Researcher: How does this 72-residue minibinder sit on its target, thiol-disulfide isomerase and thioredoxin from Aeropyrum camini?

Target: MDGRMTKIVTAKDVKDVLRELDSSKKVVIDFWSPYCKPCEIIDKILLQLIESGECKDMTIIKVNAVETPEAILTFSVLGLPTLILYEDGKEKARFYGAKDVEEIKEMLKC

Starting design: SFFFNFNIKKMSFEEFGKVQILFVYELKREAIEGGEADEKVLERLKQVLKIIEENPEALREAYKKAKAAANQ

Computed backbone of the complex, before any changes:
Amino acid sequence: MDGRMTKIVTAKDVKDVLRELDSSKKVVIDFWSPYCKPCEIIDKILLQLIESGECKDMTIIKVNAVETPEAILTFSVLGLPTLILYEDGKEKARFYGAKDVEEIKEMLKC
Amino acid sequence: SFFFNFNIKKMSFEEFGKVQILFVYELKREAIEGGEADEKVLERLKQVLKIIEENPEALREAYKKAKAAANQ
Repeated sequence: MDGRMTKIVTAKDVKDVLRELDSSKKVVIDFWSPYCKPCEIIDKILLQLIESGECKDMTIIKVNAVETPEAILTFSVLGLPTLILYEDGKEKARFYGAKDVEEIKEMLKC
Repeated sequence: SFFFNFNIKKMSFEEFGKVQILFVYELKREAIEGGEADEKVLERLKQVLKIIEENPEALREAYKKAKAAANQ
């Protein structure tokens, strides 16, 4: 039910990310790559939180750092995985590395 | 990847630039070794490296954002 109000977007370029930050109240940018095993854990936790309804009313933007490397400089990304929380177009938090479900819930204000 | 071990609070601008270059270079290397390197992907990675090397103003802005985020 509540997962209907959260959407997952895959960015094709950095402009997709910037456009979403201008139009959505709560955005989580999820930087990953196919070669990043800890990224798989983060992505599974995010999906679990959406499906459970614990995290709602947000847009998750997935950015493949290999496919959209311009975003690395734009968002000051230093490694993977990286999650960045934006609210009302302003960065509120960023987190690096492996995190468990409770840590992610806290950082996303779920 | 060991890139998530960086101490951003203690990182100088010069170190930040080197880490950005190393991170993009590692992405390029992994794409080649993974056998999924598309010529367009490799060219985009090269262009990002060029921007980092030739646009110190953009790198400075990225550094300021990383430092601000680390202090919050």

Modeller: The binder's opening loop and helix 1 surround target L78, and helix 1 continues past target I72 and V66 to Y35. Helix 2 covers target P69, E70 and L73, while helix 3 reaches target S76 and R94. All structures and binding outcomes here are computed, not measured.

Researcher: Each step alters the parent sequence, meaning the best binder so far. What is the verdict on V24->A, L27->F and L45->W: tighter, looser or the same?

Modeller: Looser, by prediction, so the parent sequence stays. Binder A24 loses valine's contact with target I72. The larger F27 and W45 both reach that residue, but binder F23 no longer does, which suggests that the new rings disturb the existing fit.

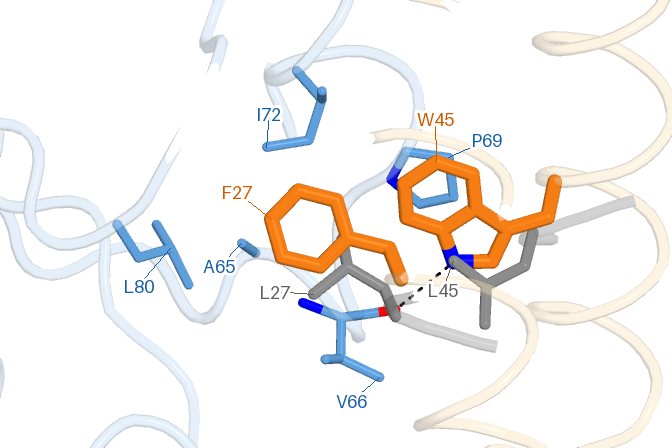
L27->F and L45->W, with old side chains gray and new ones orange, beside target A65, V66, P69, I72 and L80 in blue. Only one of the repeated predictions is pictured each time, with dashes for its possible hydrogen bonds; the text counts only contacts that most of the models share.

Researcher: What happens to binding with L27->H, A31->M and L45->K?

Modeller: It is predicted to get far weaker, and the variant has no reliable placement. The parent's leucines cover target A65, V66 and P69, a nonpolar patch that probably suits histidine and lysine poorly, though M31 may contribute.

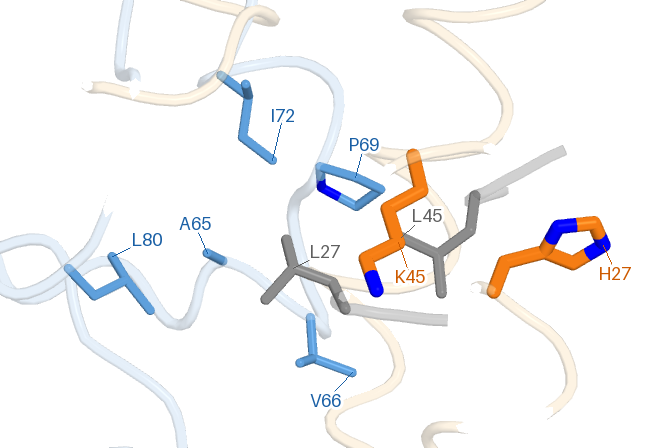
L27->H and L45->K, overlaid on the parent's pose near target A65, V66 and P69.

Researcher: Would Q20->L make the binder hold on more firmly?

Modeller: Yes, more firmly in the prediction, and it is carried forward. Position 20 in helix 1 gives up a hydrogen bond to the backbone of target V77 but stays against L78. A nonpolar neighbour for that leucine seems worth more than the bond.

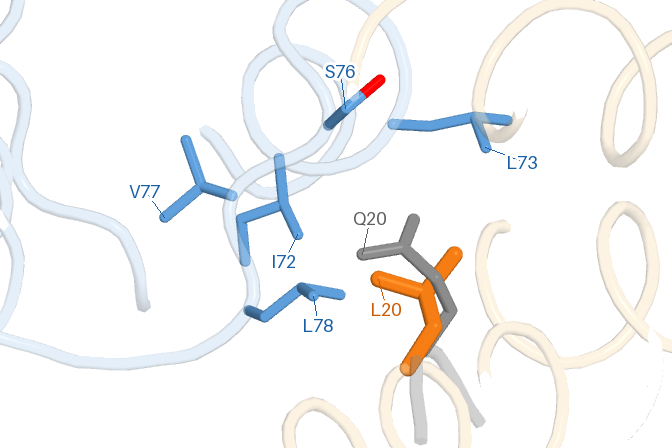
Q20->L beside target V77 and L78.

Researcher: Tighter, looser or the same with F3->Y and L20->A?

Modeller: Much looser, as modelled. Binder Y3 in the opening loop keeps target G97 and adds P38, while A20 hardly reaches target L78. Lost cover on that leucine is a plausible cause, although the replacements aren't separated.

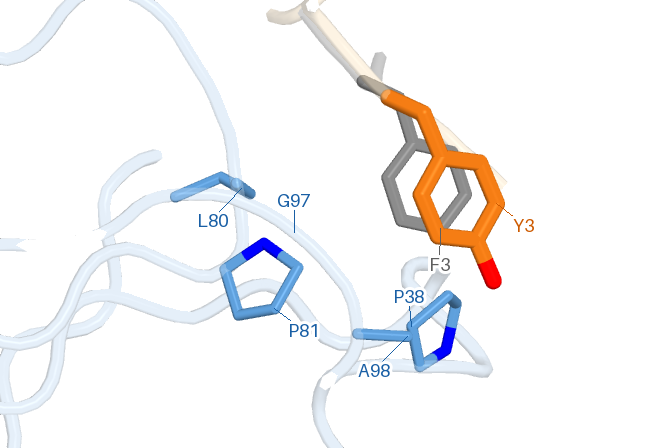
F3->Y near target P38 and G97.

Researcher: How does binding respond to V19->Y, E30->W and E36->V?

Modeller: It is expected to weaken. Binder W30 spreads from target Y35 onto S33, V66 and L80, and binder V36 only grazes the surface. Y19 largely loses valine's contact with target L78, which may outweigh the added coverage.

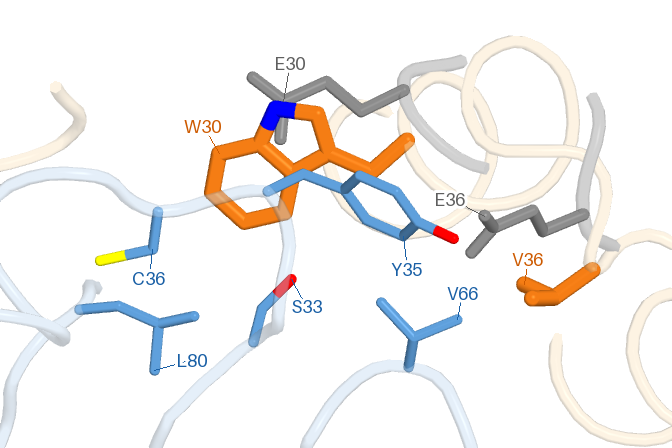
E30->W and E36->V near target S33, Y35, V66 and L80.

Researcher: With I21->L and E30->Q, would the hold be firmer?

Modeller: Yes, predicted binding improves, and both join the parent sequence. Binder position 21 has no lasting contact either way, and Q30 rests on target Y35 as glutamate does. Far away, binder Q72 gains a hydrogen bond to the backbone of target E91. Removing a charge may help, but the local contacts don't explain the gain.

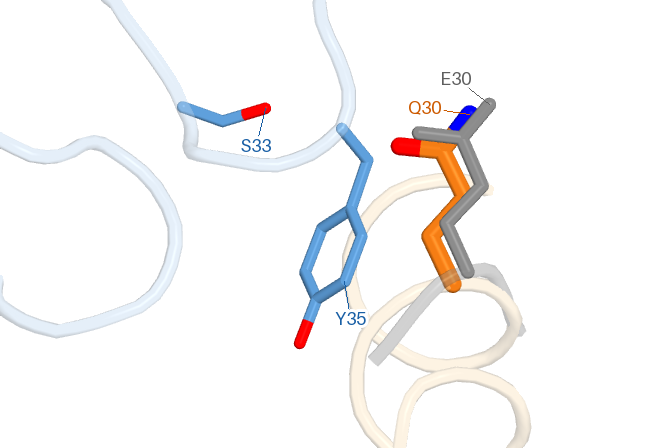
E30->Q beside target S33 and Y35.

Researcher: Your verdict on F4->V, F6->H and L20->F?

Modeller: Far looser, by prediction. In the binder's loop, V4 meets target G79 and H6 stays on L78. F20 extends to target I72 and L73, while binder I51 loses L73 and Q72 loses its hydrogen bond. The ring may crowd a space that fits leucine.

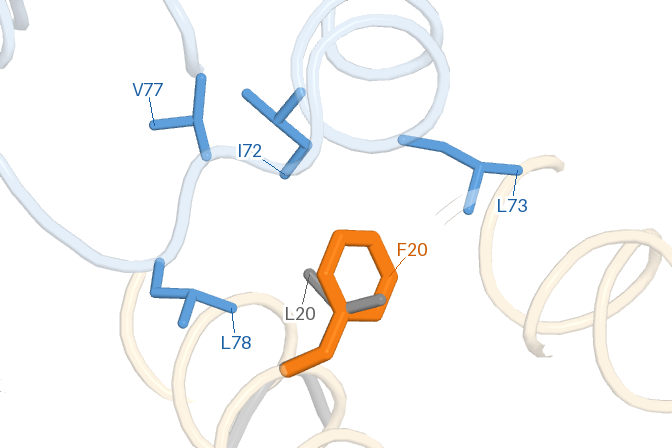
L20->F among target I72, L73 and L78.

Researcher: What happens if we go with A62->V?

Modeller: Predicted binding is roughly unchanged, so it isn't kept. This helix 3 position retains its backbone hydrogen bond to target S76 and adds packing against L73 and S76. Binder F2 loses a backbone hydrogen bond to target L80, perhaps offsetting that.

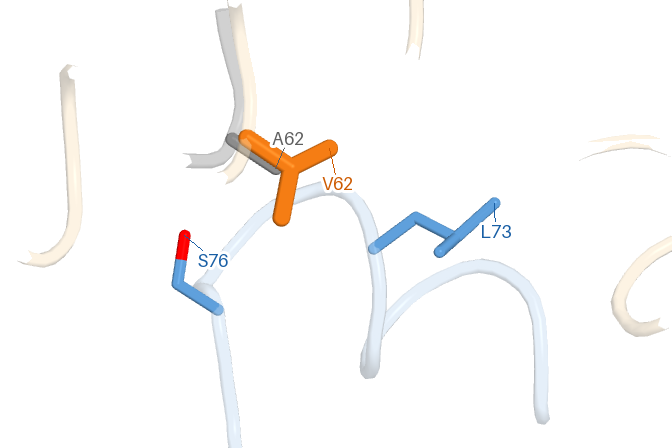
A62->V beside target L73 and S76.

Researcher: Would V41->T, A62->V and K65->R together grip more firmly?

Modeller: Yes, the modelled grip is firmer, and all three are kept. Binder T41 stays on target V66 and adds a hydrogen bond to E67. Where lysine only brushes the surface, R65 hydrogen-bonds to the backbone of target L73 and T74. Since V62 alone makes little difference, the gain probably needs one or both polar replacements.

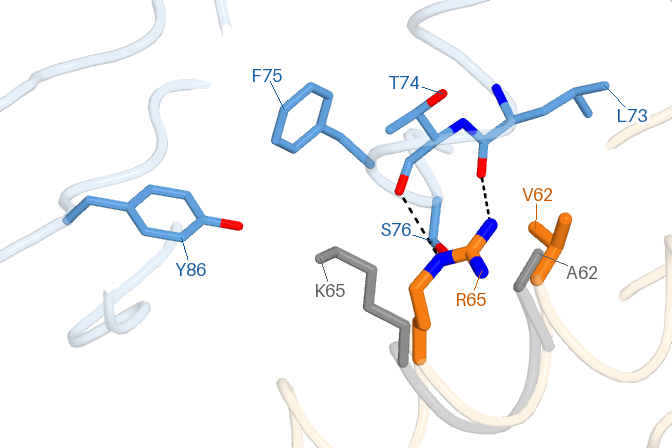
K65->R and A62->V near target L73, T74 and S76.

Researcher: Is binding tighter, looser or the same with Q30->E, L45->F and V62->A?

Modeller: Much looser in the prediction, with no dependable pose. Two replacements restore earlier residues facing target Y35, L73 and S76. The novelty is F45 in helix 2, possibly too bulky against target P69, but its effect isn't isolated.

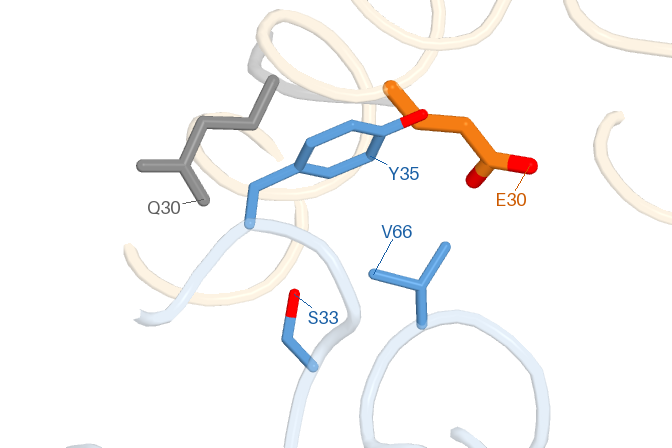
Q30->E near target S33, Y35 and V66.

Researcher: What do I8->H, L20->Y and T41->S do to binding?

Modeller: Computed binding falls sharply, and the new contacts are uncertain. In the parent, I8 and L20 both lie against target L78, where more polar rings may fit badly. Serine also lacks the methyl group of T41, which sits against target V66.

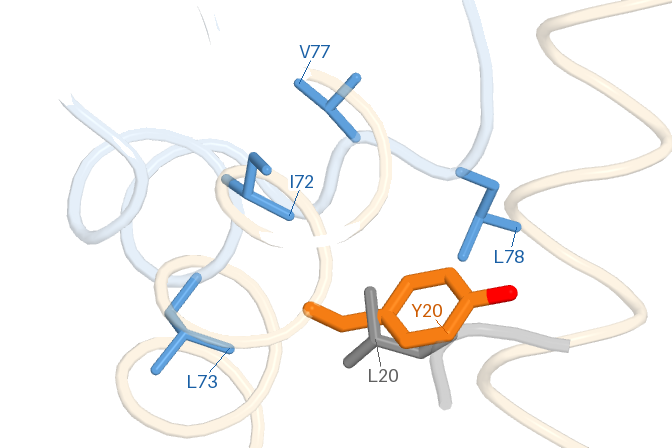
L20->Y, superimposed on the parent's pose near target I72, L73 and L78.

Researcher: Would F3->Y and A69->L hold the target more firmly?

Modeller: No, less firmly, as predicted. Binder Y3 loses phenylalanine's contact with target G97, while L69 in helix 3 settles against target E91, which alanine only skims. Leucine beside a charged residue may be poor compensation for the loop contact.

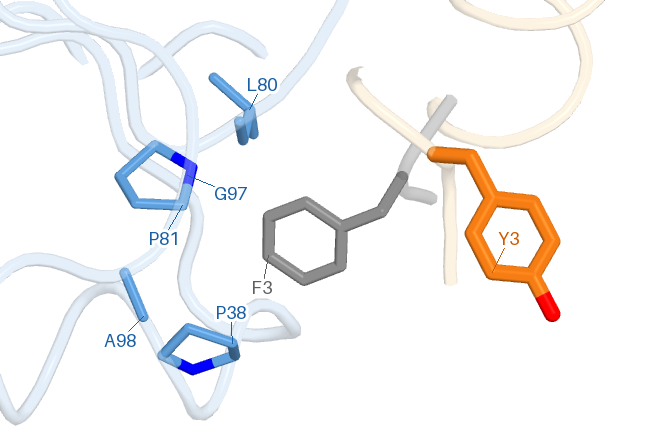
F3->Y with target P38, L80 and G97.

Researcher: And the verdict on F16->W alone?

Modeller: Far looser, by prediction. W16 in helix 1 keeps target L78 and gains packing and a hydrogen bond at S76. Yet binder I8, V24 and L27 lose target L78, I72 and V66, respectively. The larger ring seems to make its local gain at the cost of the wider fit.

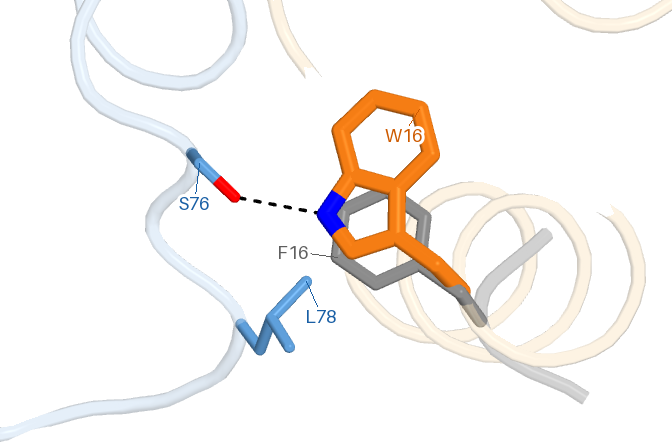
F16->W beside target S76 and L78.

Researcher: What happens with F3->L, Q30->F and V48->M?

Modeller: Binding is expected to be much weaker. The parent's F3 touches target G97, its Q30 touches Y35, and its V48 nestles among target P69, E70 and L73. Methionine may be too long there, but without a trustworthy pose the cause stays open.

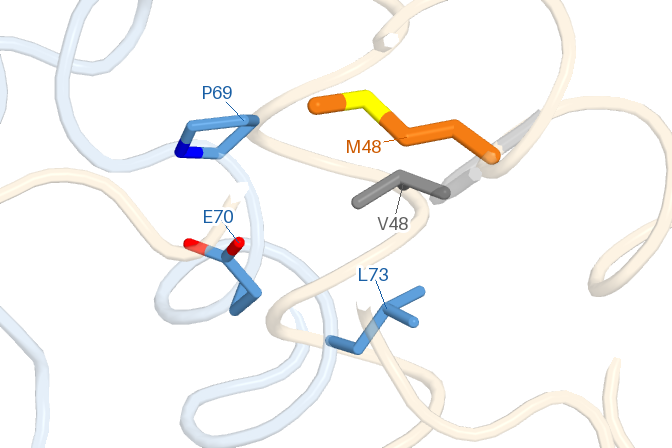
V48->M, laid onto the parent's pose beside target P69, E70 and L73.

Researcher: Would F2->E, Q30->H and V48->A give a firmer hold?

Modeller: No, the predicted hold is about as firm as before, so the parent sequence stays. Binder position 2 loses only faint contacts, and A48 withdraws from most of valine's packing. H30 stays on target Y35 and adds a backbone hydrogen bond to it, which may compensate.

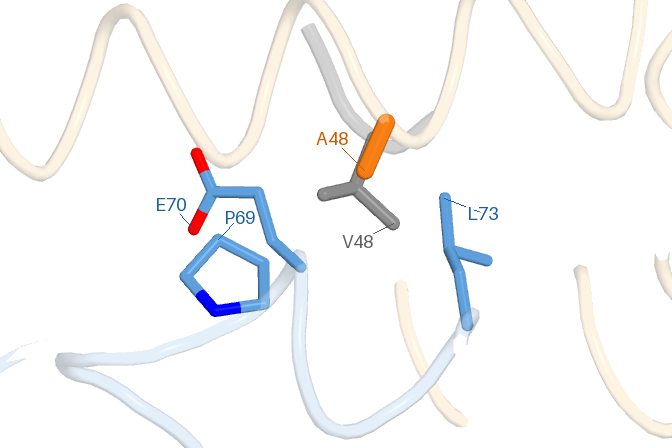
V48->A beside target P69, E70 and L73.

Researcher: Tighter, looser or the same for F3->Q, A31->L and R65->L?

Modeller: Much looser, as computed, and the binder can't be placed with confidence. Leucine cannot make arginine's side-chain hydrogen bonds to the backbone of target L73 and T74. Extra bulk near target Y35, or losing the ring at target G97, could also matter.

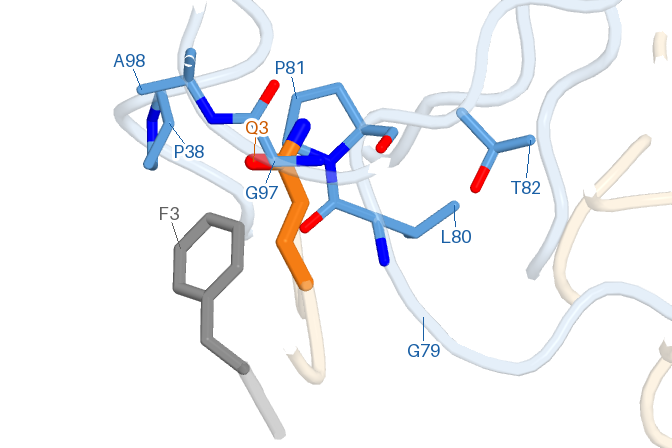
F3->Q, overlaid on the parent's pose near target P38, L80 and G97.

Researcher: How does binding change with G34->S, E61->K and A68->E?

Modeller: It improves in the prediction, and all three are carried forward. Where glycine scarcely meets target Y35, S34 in helix 1 rests against it and forms a hydrogen bond. That is the visible gain, though binder K61 and E68, which make no stable target contact, might act through charge or helix stability.

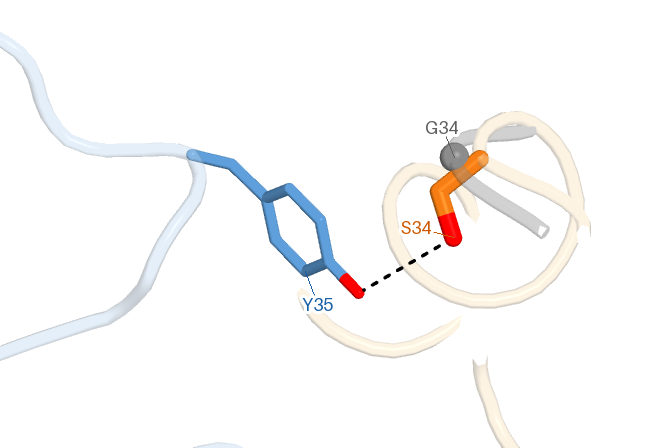
G34->S beside target Y35.

Researcher: Would the binder hold more firmly with A66->N?

Modeller: No, less firmly, by prediction. N66 in helix 3 turns a glancing contact with target S76 into packing and a hydrogen bond. Binder M11 and F16 also gain contacts, but I8, V24 and V48 lose target L78, I72 and L73, respectively. The lost nonpolar packing probably counts for more.

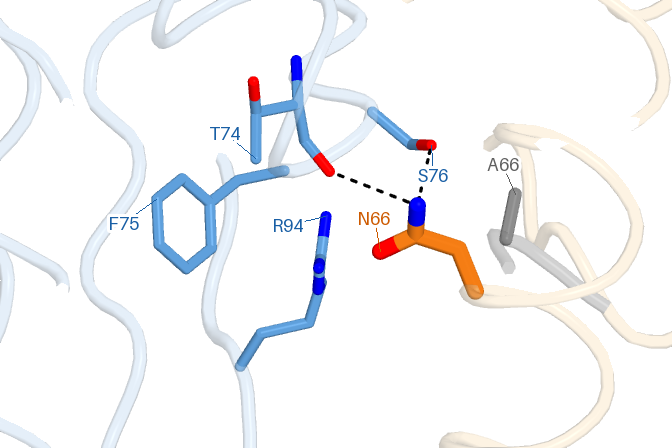
A66->N near target T74, S76 and R94.

Researcher: Which design comes out best overall?

Modeller: The one carrying Q20->L, I21->L, E30->Q, G34->S, V41->T, E61->K, A62->V, K65->R and A68->E. It is predicted to bind far better than the start, with a confidently modelled interface.

Its sequence: SFFFNFNIKKMSFEEFGKVLLLFVYELKRQAIESGEADEKTLERLKQVLKIIEENPEALRKVYKRAKEAANQ

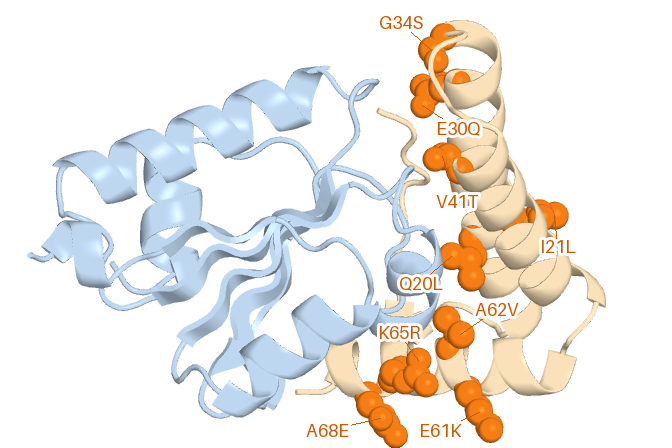
The whole final complex, with the target pale blue, the binder pale orange and side chains that differ from the start as orange spheres.

Researcher: So what does this target want from a binder?

Modeller: The predictions favor closely fitted nonpolar side chains around target L78, supplied by binder I8, F16, V19, L20 and F23. The clearest evidence is for leucine over glutamine at 20 and phenylalanine over tryptophan at 16. Aliphatic binder residues V24, L27, L45, V48, I51, I52 and V62 cover the patch formed by target V66, P69, I72 and L73, although alanine at 48 is tolerated in one combination.

Around that core, they favor polar partners: binder Q30 and S34 at target Y35, binder T41 and R44 along target V66 to E70, and binder R65 at the backbone of target T74. The replacements among these arrive in groups, so individual credit is uncertain.

They disfavor enlarging core residues into bulky rings, and combinations that shrink binder L20 or put polar groups at 8, 27 or 45. An added hydrogen bond to target S76 brings no predicted benefit when it comes with lost packing elsewhere.